Designing a small helical binder for a bacterial thioesterase domain

The target is a bacterial thioesterase domain-containing protein. Its binding site spans a stretch of strand, one face of a helix and the neighboring loops.

Target sequence: MEHPYAELIGFHFEEQRPGYSRCVLEVGDKHRNPHGVTHGAVLYALADTGMGAALYPTLEPGQMCATIQITMNYFKPVVSGVVTCTTEVVNRGKTVAHLESRLFAGELLVATANGNYSIFTPRGSAS

The starting design is a 65-residue minibinder: SEKLLHQMERSAQFLGARELAEQLRQARAMYPGLNPDERRAIVEEARGRMRAYMEANGMKFSFED

Folding the sequences together gives this model.
Amino acid sequence: MEHPYAELIGFHFEEQRPGYSRCVLEVGDKHRNPHGVTHGAVLYALADTGMGAALYPTLEPGQMCATIQITMNYFKPVVSGVVTCTTEVVNRGKTVAHLESRLFAGELLVATANGNYSIFTPRGSAS
Amino acid sequence: SEKLLHQMERSAQFLGARELAEQLRQARAMYPGLNPDERRAIVEEARGRMRAYMEANGMKFSFED
């Protein structure tokens, strides 16, 4: 796996296709805050990376994408077990894409995310 | 299809599979100049390489036309 941040945090991809991704993480001690609950930033990392994974295969030659914003909605604490993050490209415009992620601990919905990404062609990359 | 080759190329780029991504880019670059039989063969070979990479990394292969 040549994805350094995935290796650092300990998440991996189970599925990736144009417009969709699924990634997973097993919660361990390095993910927990001082109160023993999974840090919200860990769930953010799953959603952020999952959105990139879902969007990237939809890009045309020369295009890049960048996060405009991601809004996390945290519903339940996660103490242990496996978190699964599924992401869909909801609307893929020419210059802006809207994505939604759902995060589950087992069958329990623990968080959602909404994200908007810019899609652009850097000056000089088309030549 | 040429679109499928590019979708796999982008996936390989995102996953950090640099050699595979370059192989897919080269296949996509050749594609317009190939006859129909050659186009089918280059796509099937590319799918096979992508599948092998994804399965070796614990992923489900899901690129279809």

At the start, the binder's first helix lies across the site, with its F14 against target F13, T49, G52, A53 and Y56. A loop near the binder's C-terminus follows the target from F13 to P18. All structures and binding outcomes here come from computation, and none has been measured. Each round mutates the working design, meaning the best one so far.

1. What happens with M59->S in the binder's C-terminal loop? The calculation strongly disfavors it. Methionine rests against F13, E14 and E15 of the target strand, while the serine variant cannot be placed reliably. Serine is probably too short and polar to cover that surface, and M59 stays.

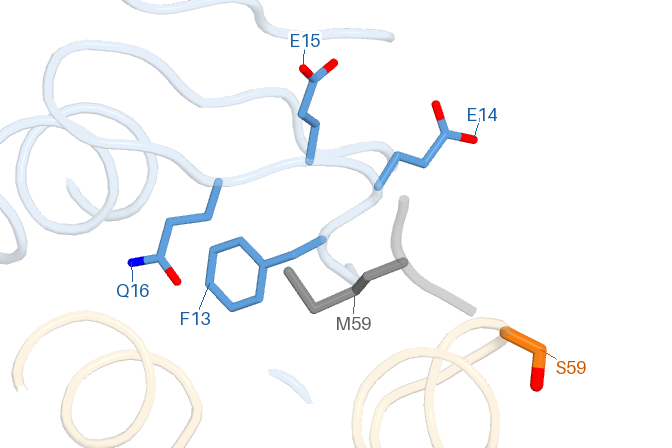
M59->S is overlaid on the earlier pose near target F13, E14 and E15, with the old side chain gray, the new one orange and target residues blue. Here and below, any dashes link polar atoms that lie close in one sampled model; the text follows the consensus of the predictions, so the two can differ.

2. How does H6->N in the first helix fare? It is predicted to stabilize the complex. Histidine leans on target E60 and P61. Asparagine keeps the P61 contact and hydrogen bonds to the backbone of target L59, suggesting that a compact amide suits this loop. Elsewhere, binder R28 reaches target P61, and binder S62 loses its bond to the backbone of target Q16. N6 enters the working design.

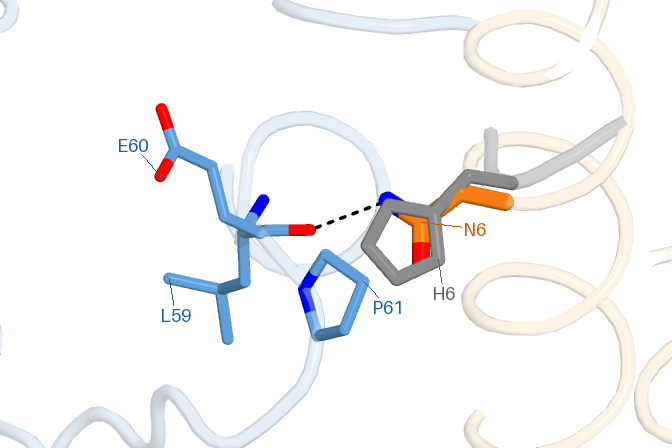
H6->N is shown beside target L59, E60 and P61.

3. What about R10->Q in the first helix, with G16->R in the following loop? The pair is strongly disfavored by the calculation and is dropped. Binder R10 lies against target Y56 and L59 and hydrogen bonds to the backbone of target E60 and Q63, while G16 only grazes the target's N-terminus. The variant has no dependable pose. Glutamine may lack the reach, or the loop may need glycine's flexibility.

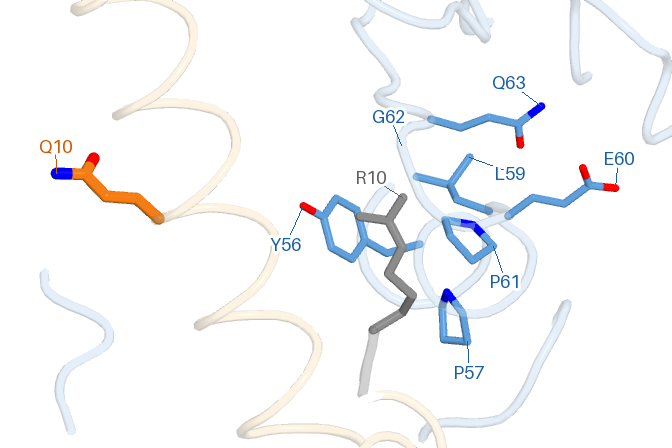
R10->Q is overlaid on the earlier pose near target Y56, L59, E60 and Q63.

4. What do S11->L in the first helix and M54->Y in the third do? Together they are predicted to destabilize the complex. Serine's hydrogen bond to target Q16 gives way to leucine contacts with target Q16, R17 and P57. The new tyrosine bonds to the backbone of Q16, a residue that methionine only brushes. Leucine may cover polar groups without satisfying them, though either mutation could be responsible. Neither is kept.

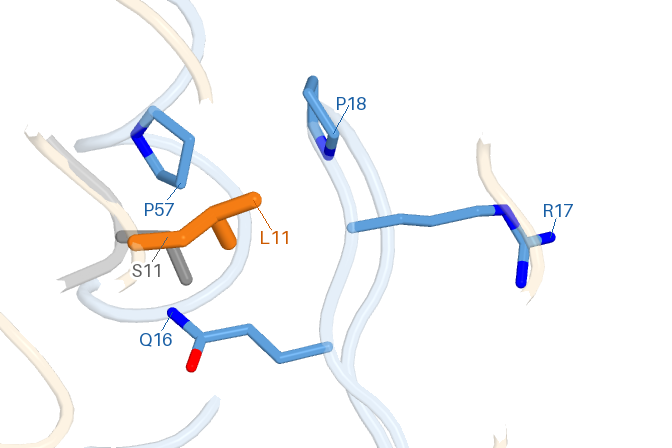
S11->L is shown with target Q16, R17, P18 and P57.

5. Do Q13->S in the first helix and R18->F in the second make a difference? The prediction is about the same, so the working design stands. Serine skims target Y56 as glutamine does, and phenylalanine just reaches target E2, where arginine has no lasting contact. Binder R10 loses its contact with target L59 and its bond to target Q63, at no evident net cost.

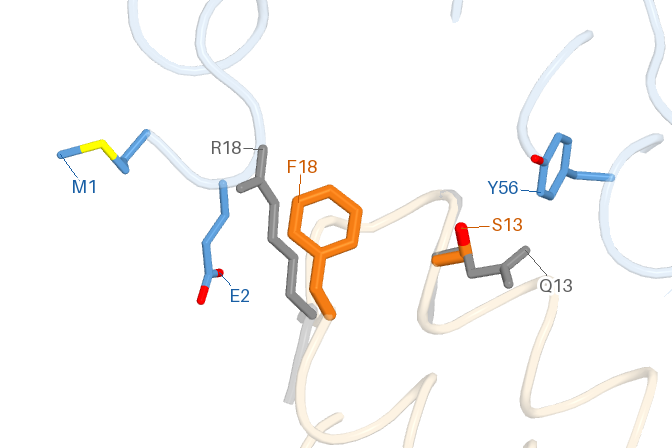
Q13->S and R18->F are shown with target M1, E2 and Y56.

6. How does R18->M combine with M59->Y? The calculation disfavors the combination, and it is set aside. Binder position 18 has no stable contact either way. Tyrosine at 59 keeps target F13 but gives up E14 and E15, so flexible methionine may follow the strand better than a rigid ring. A cost from R18->M cannot be excluded.

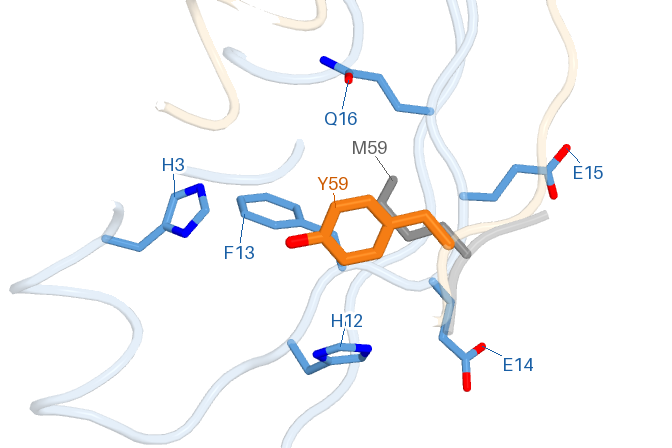
M59->Y is shown with target F13, E14, E15 and their neighbors.

7. What does A41->R do in the third helix? It leaves predicted stability essentially unchanged. Neither alanine nor the much longer arginine engages the target, which probably explains the indifference. The working design keeps A41.

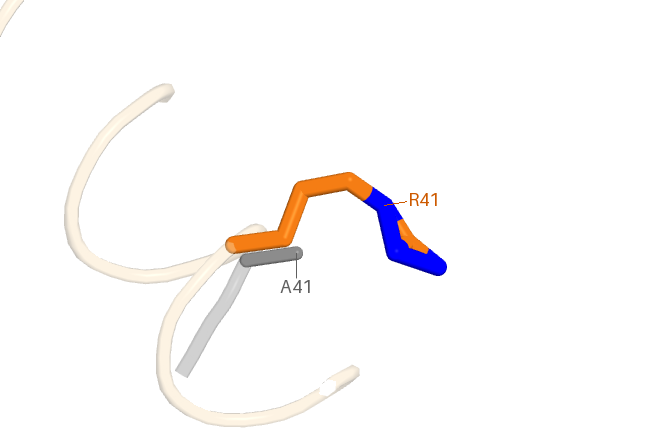
A41->R is shown with no target residue close enough to draw.

8. What comes of R10->K with R18->H? The calculation has no clear preference, and neither is adopted. Lysine reproduces arginine's contacts with target Y56 and L59 and its bonds to the backbone of target E60 and Q63. Histidine adds only a glancing contact with target E2. Binder position 10 appears to accept either long, positive side chain, as both can donate hydrogen bonds to backbone carbonyls.

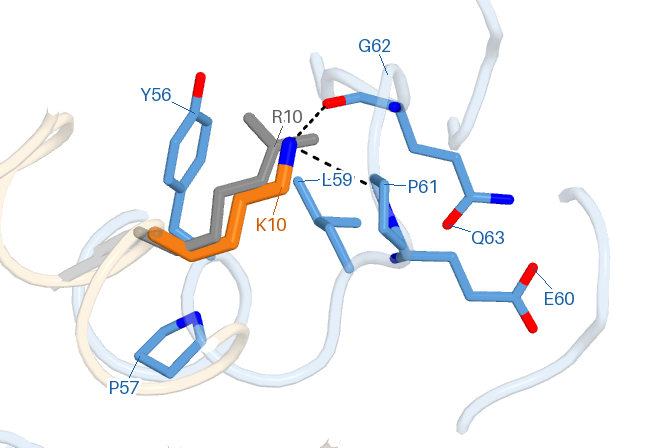
R10->K is shown with target Y56, L59, E60 and Q63.

9. And R18->I with E19->M, neighbors in the second helix? They are predicted to destabilize the complex greatly and are discarded. Neither original residue holds a steady contact with the target, yet the variant has no reliable placement. The contacts do not explain this result.

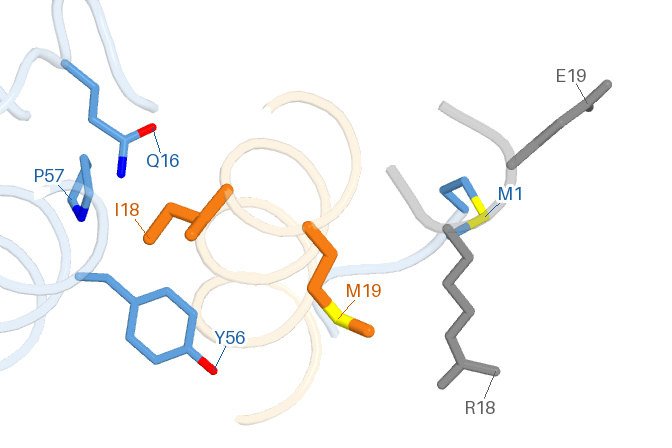
R18->I and E19->M are overlaid on the earlier pose with target M1, Q16, Y56 and P57.

10. What follows from F14->L in the first helix and S62->F in the C-terminal loop? The calculation heavily disfavors them and finds no convincing pose. Binder F14 sits among target F13, T49, G52, A53 and Y56, while S62 touches target R17. The target's small glycine and alanine plausibly leave room for a ring that leucine cannot replace, although added bulk at binder position 62 could also matter. Both original residues stay.

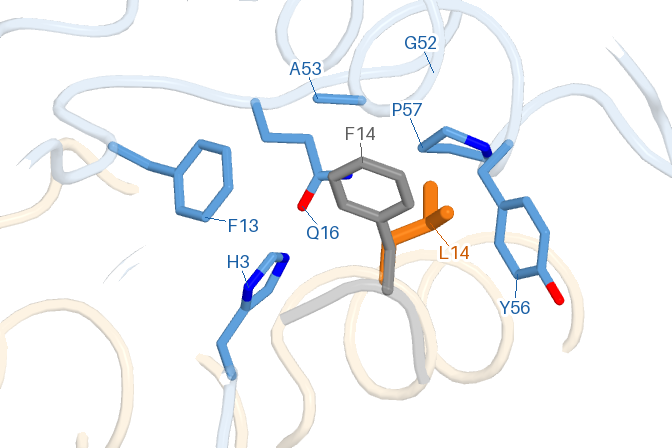
F14->L is overlaid on the earlier pose among target F13, G52, A53 and Y56.

11. How about R18->M with F63->P in the C-terminal loop? The pair is predicted to destabilize the complex and is not kept. Binder F63 rests on target P18, a contact that proline fails to maintain, and binder S62 leaves target R17. Position 18 again makes no lasting contact. Aromatic rings often stack well on proline, so losing the ring is a plausible cause, though R18->M is not tested alone.

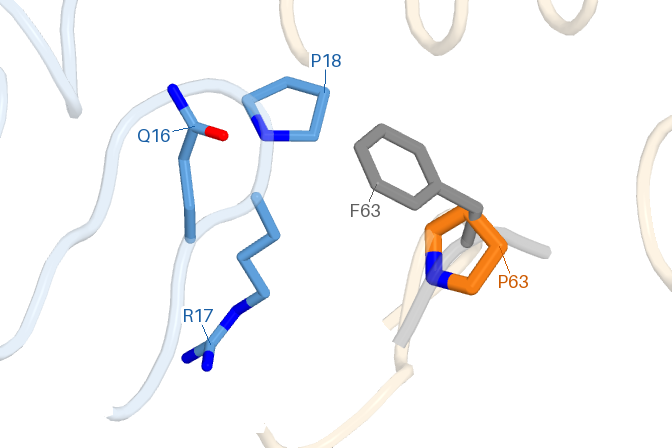
F63->P is shown beside target Q16, R17 and P18.

12. What do A17->V and E19->D do where the binder's second helix begins? They are about neutral in the calculation. Neither position engages the target before or after, and these modest changes appear to be tolerated. The working design stays as it is.

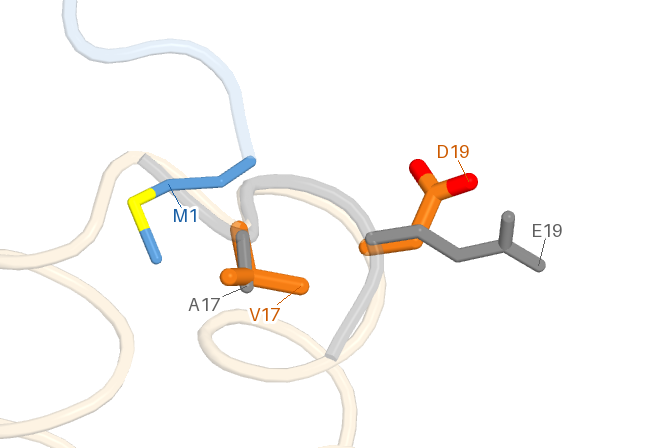
A17->V and E19->D are shown with target M1.

13. Does E2->L, at the start of the first helix, shift anything? Predicted stability hardly moves, so E2 remains. Neither side chain has a steady partner on the target. Binder S62 regains its bond to the backbone of target Q16, without apparent benefit.

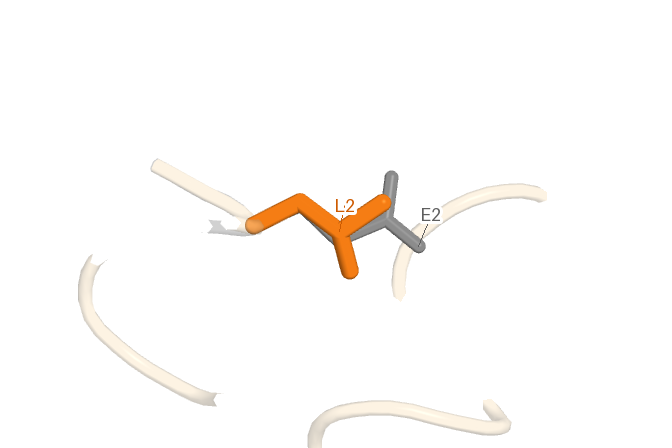
E2->L is shown with no target residue in drawing range.

14. What is the effect of F14->E with L15->Y in the first helix? The pair is strongly disfavored by the calculation and is rejected. Binder F14 fills its largely nonpolar patch, and L15 sits against target F13 and Q16. The variant has no trustworthy pose. Burying glutamate's charge there is probably costly, and tyrosine may add crowding.

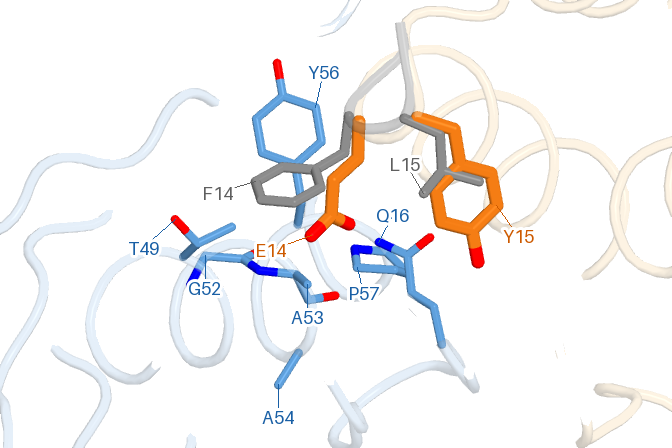
F14->E and L15->Y are overlaid on the earlier pose near target Q16, T49, G52, A53 and Y56.

15. How do Q7->G and R10->W fare in the same helix? They are predicted to destabilize the complex severely, and both are dropped. Glycine loses glutamine's contact with target P18 and only grazes target P57. Tryptophan still meets target Y56 and L59 but lacks arginine's bonds to the target backbone. Those losses may both count, as may glycine's tendency to weaken helices.

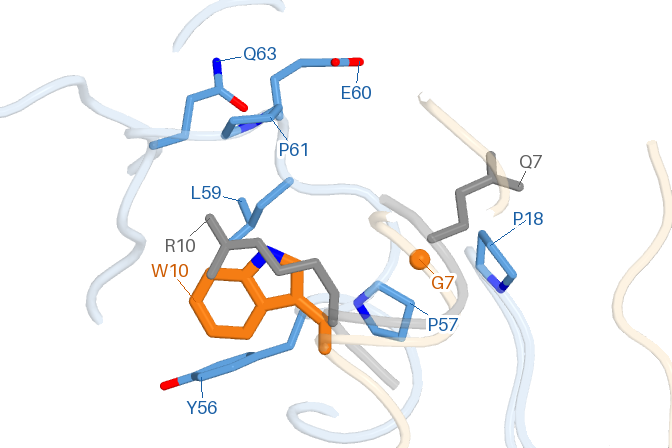
Q7->G and R10->W are shown with target P18, Y56, P57, L59, E60 and Q63.

16. What happens when E19->Q accompanies F63->Q? The calculation disfavors the pair, so neither is retained. Binder position 19 still has no steady contact. Glutamine at 63 touches target R17 and P18, but may be a poorer partner for proline than the aromatic ring. Binder S11 also loses its bond to target Q16, and binder S62 trades target R17 for a bond to target E15.

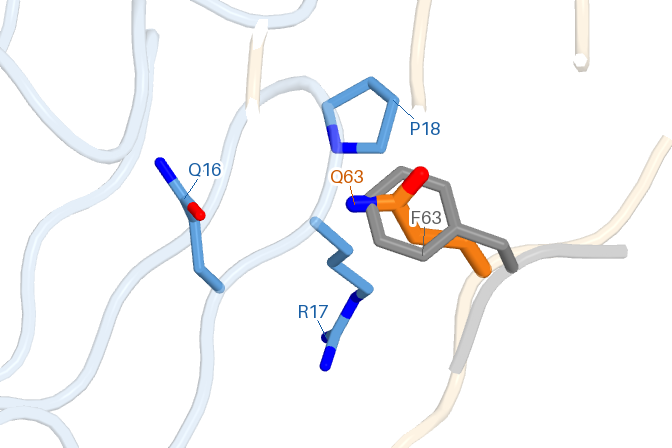
F63->Q is shown beside target Q16, R17 and P18.

17. What about Q13->E in the first helix with R47->M in the third? This pair is favored by the calculation, and both join the working design. Where glutamine only skims target Y56, glutamate forms a hydrogen bond, and a carboxylate is a good acceptor for a tyrosine hydroxyl. Binder R10 gains target P57 but loses its bond to target Q63, while binder S62 moves from target R17 to E15. Position 47 makes no steady contact either way, so E13 offers the more visible explanation, but its effect is not isolated.

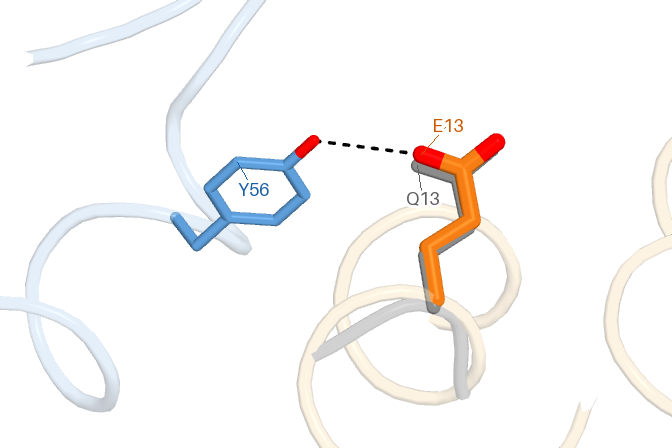
Q13->E is shown next to target Y56.

18. What does S11->G do by itself? The calculation rates it about level with the working design, which keeps serine. Glycine bonds to target Q16 through its backbone, suggesting that the serine hydroxyl is dispensable. Among other shifts, binder R10 gains bonds to the backbone of target E60 and Q63, while binder E13 touches target Y56 without its hydrogen bond.

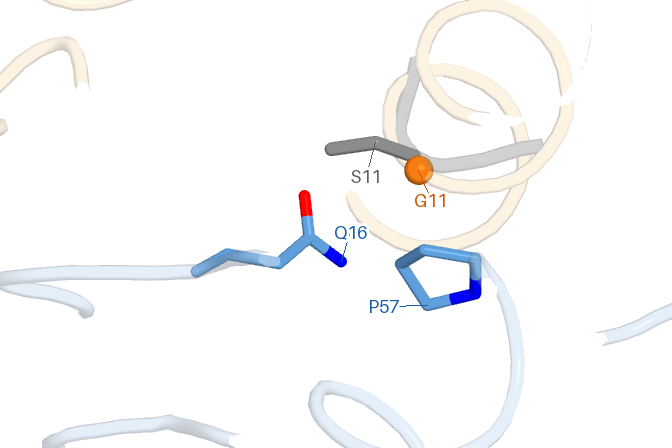
S11->G is shown with target Q16 and P57.

The best design carries H6->N, Q13->E and R47->M, and the calculation strongly favors it over the start, with a confidently predicted interface.

Final sequence: SEKLLNQMERSAEFLGARELAEQLRQARAMYPGLNPDERRAIVEEAMGRMRAYMEANGMKFSFED

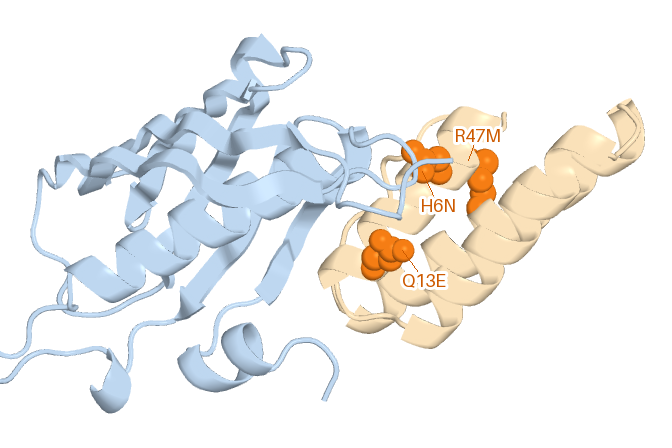
The final complex is shown with the target pale blue, the binder pale orange and side chains that differ from the start as orange spheres.

Against this target, the predictions favor a first helix with a nonpolar center and polar edges. Binder F14 sets an aromatic ring among target F13, G52, A53 and Y56, with binder L15 alongside. Around them, the favored binder has asparagine at 6 to bond to the target loop's backbone, glutamine at 7 against target P18, arginine or lysine at 10, and a small residue at 11 facing target Q16. Glutamate at 13, favored together with M47, supplies a partner for target Y56.

In the binder's C-terminal loop, the predictions favor methionine at 59 along the target strand and phenylalanine at 63 on target P18, with the backbone of K60 bonded to that of target E14. The clearest thing to avoid is serine at binder position 59. Paired mutations also argue, less directly, against leucine or glutamate at 14, glutamine or tryptophan at 10, leucine at 11, tyrosine at 59 and loss of the ring at 63. Positions outside the interface are often tolerant, but isoleucine at 18 with methionine at 19 is strongly disfavored, so even these need checking.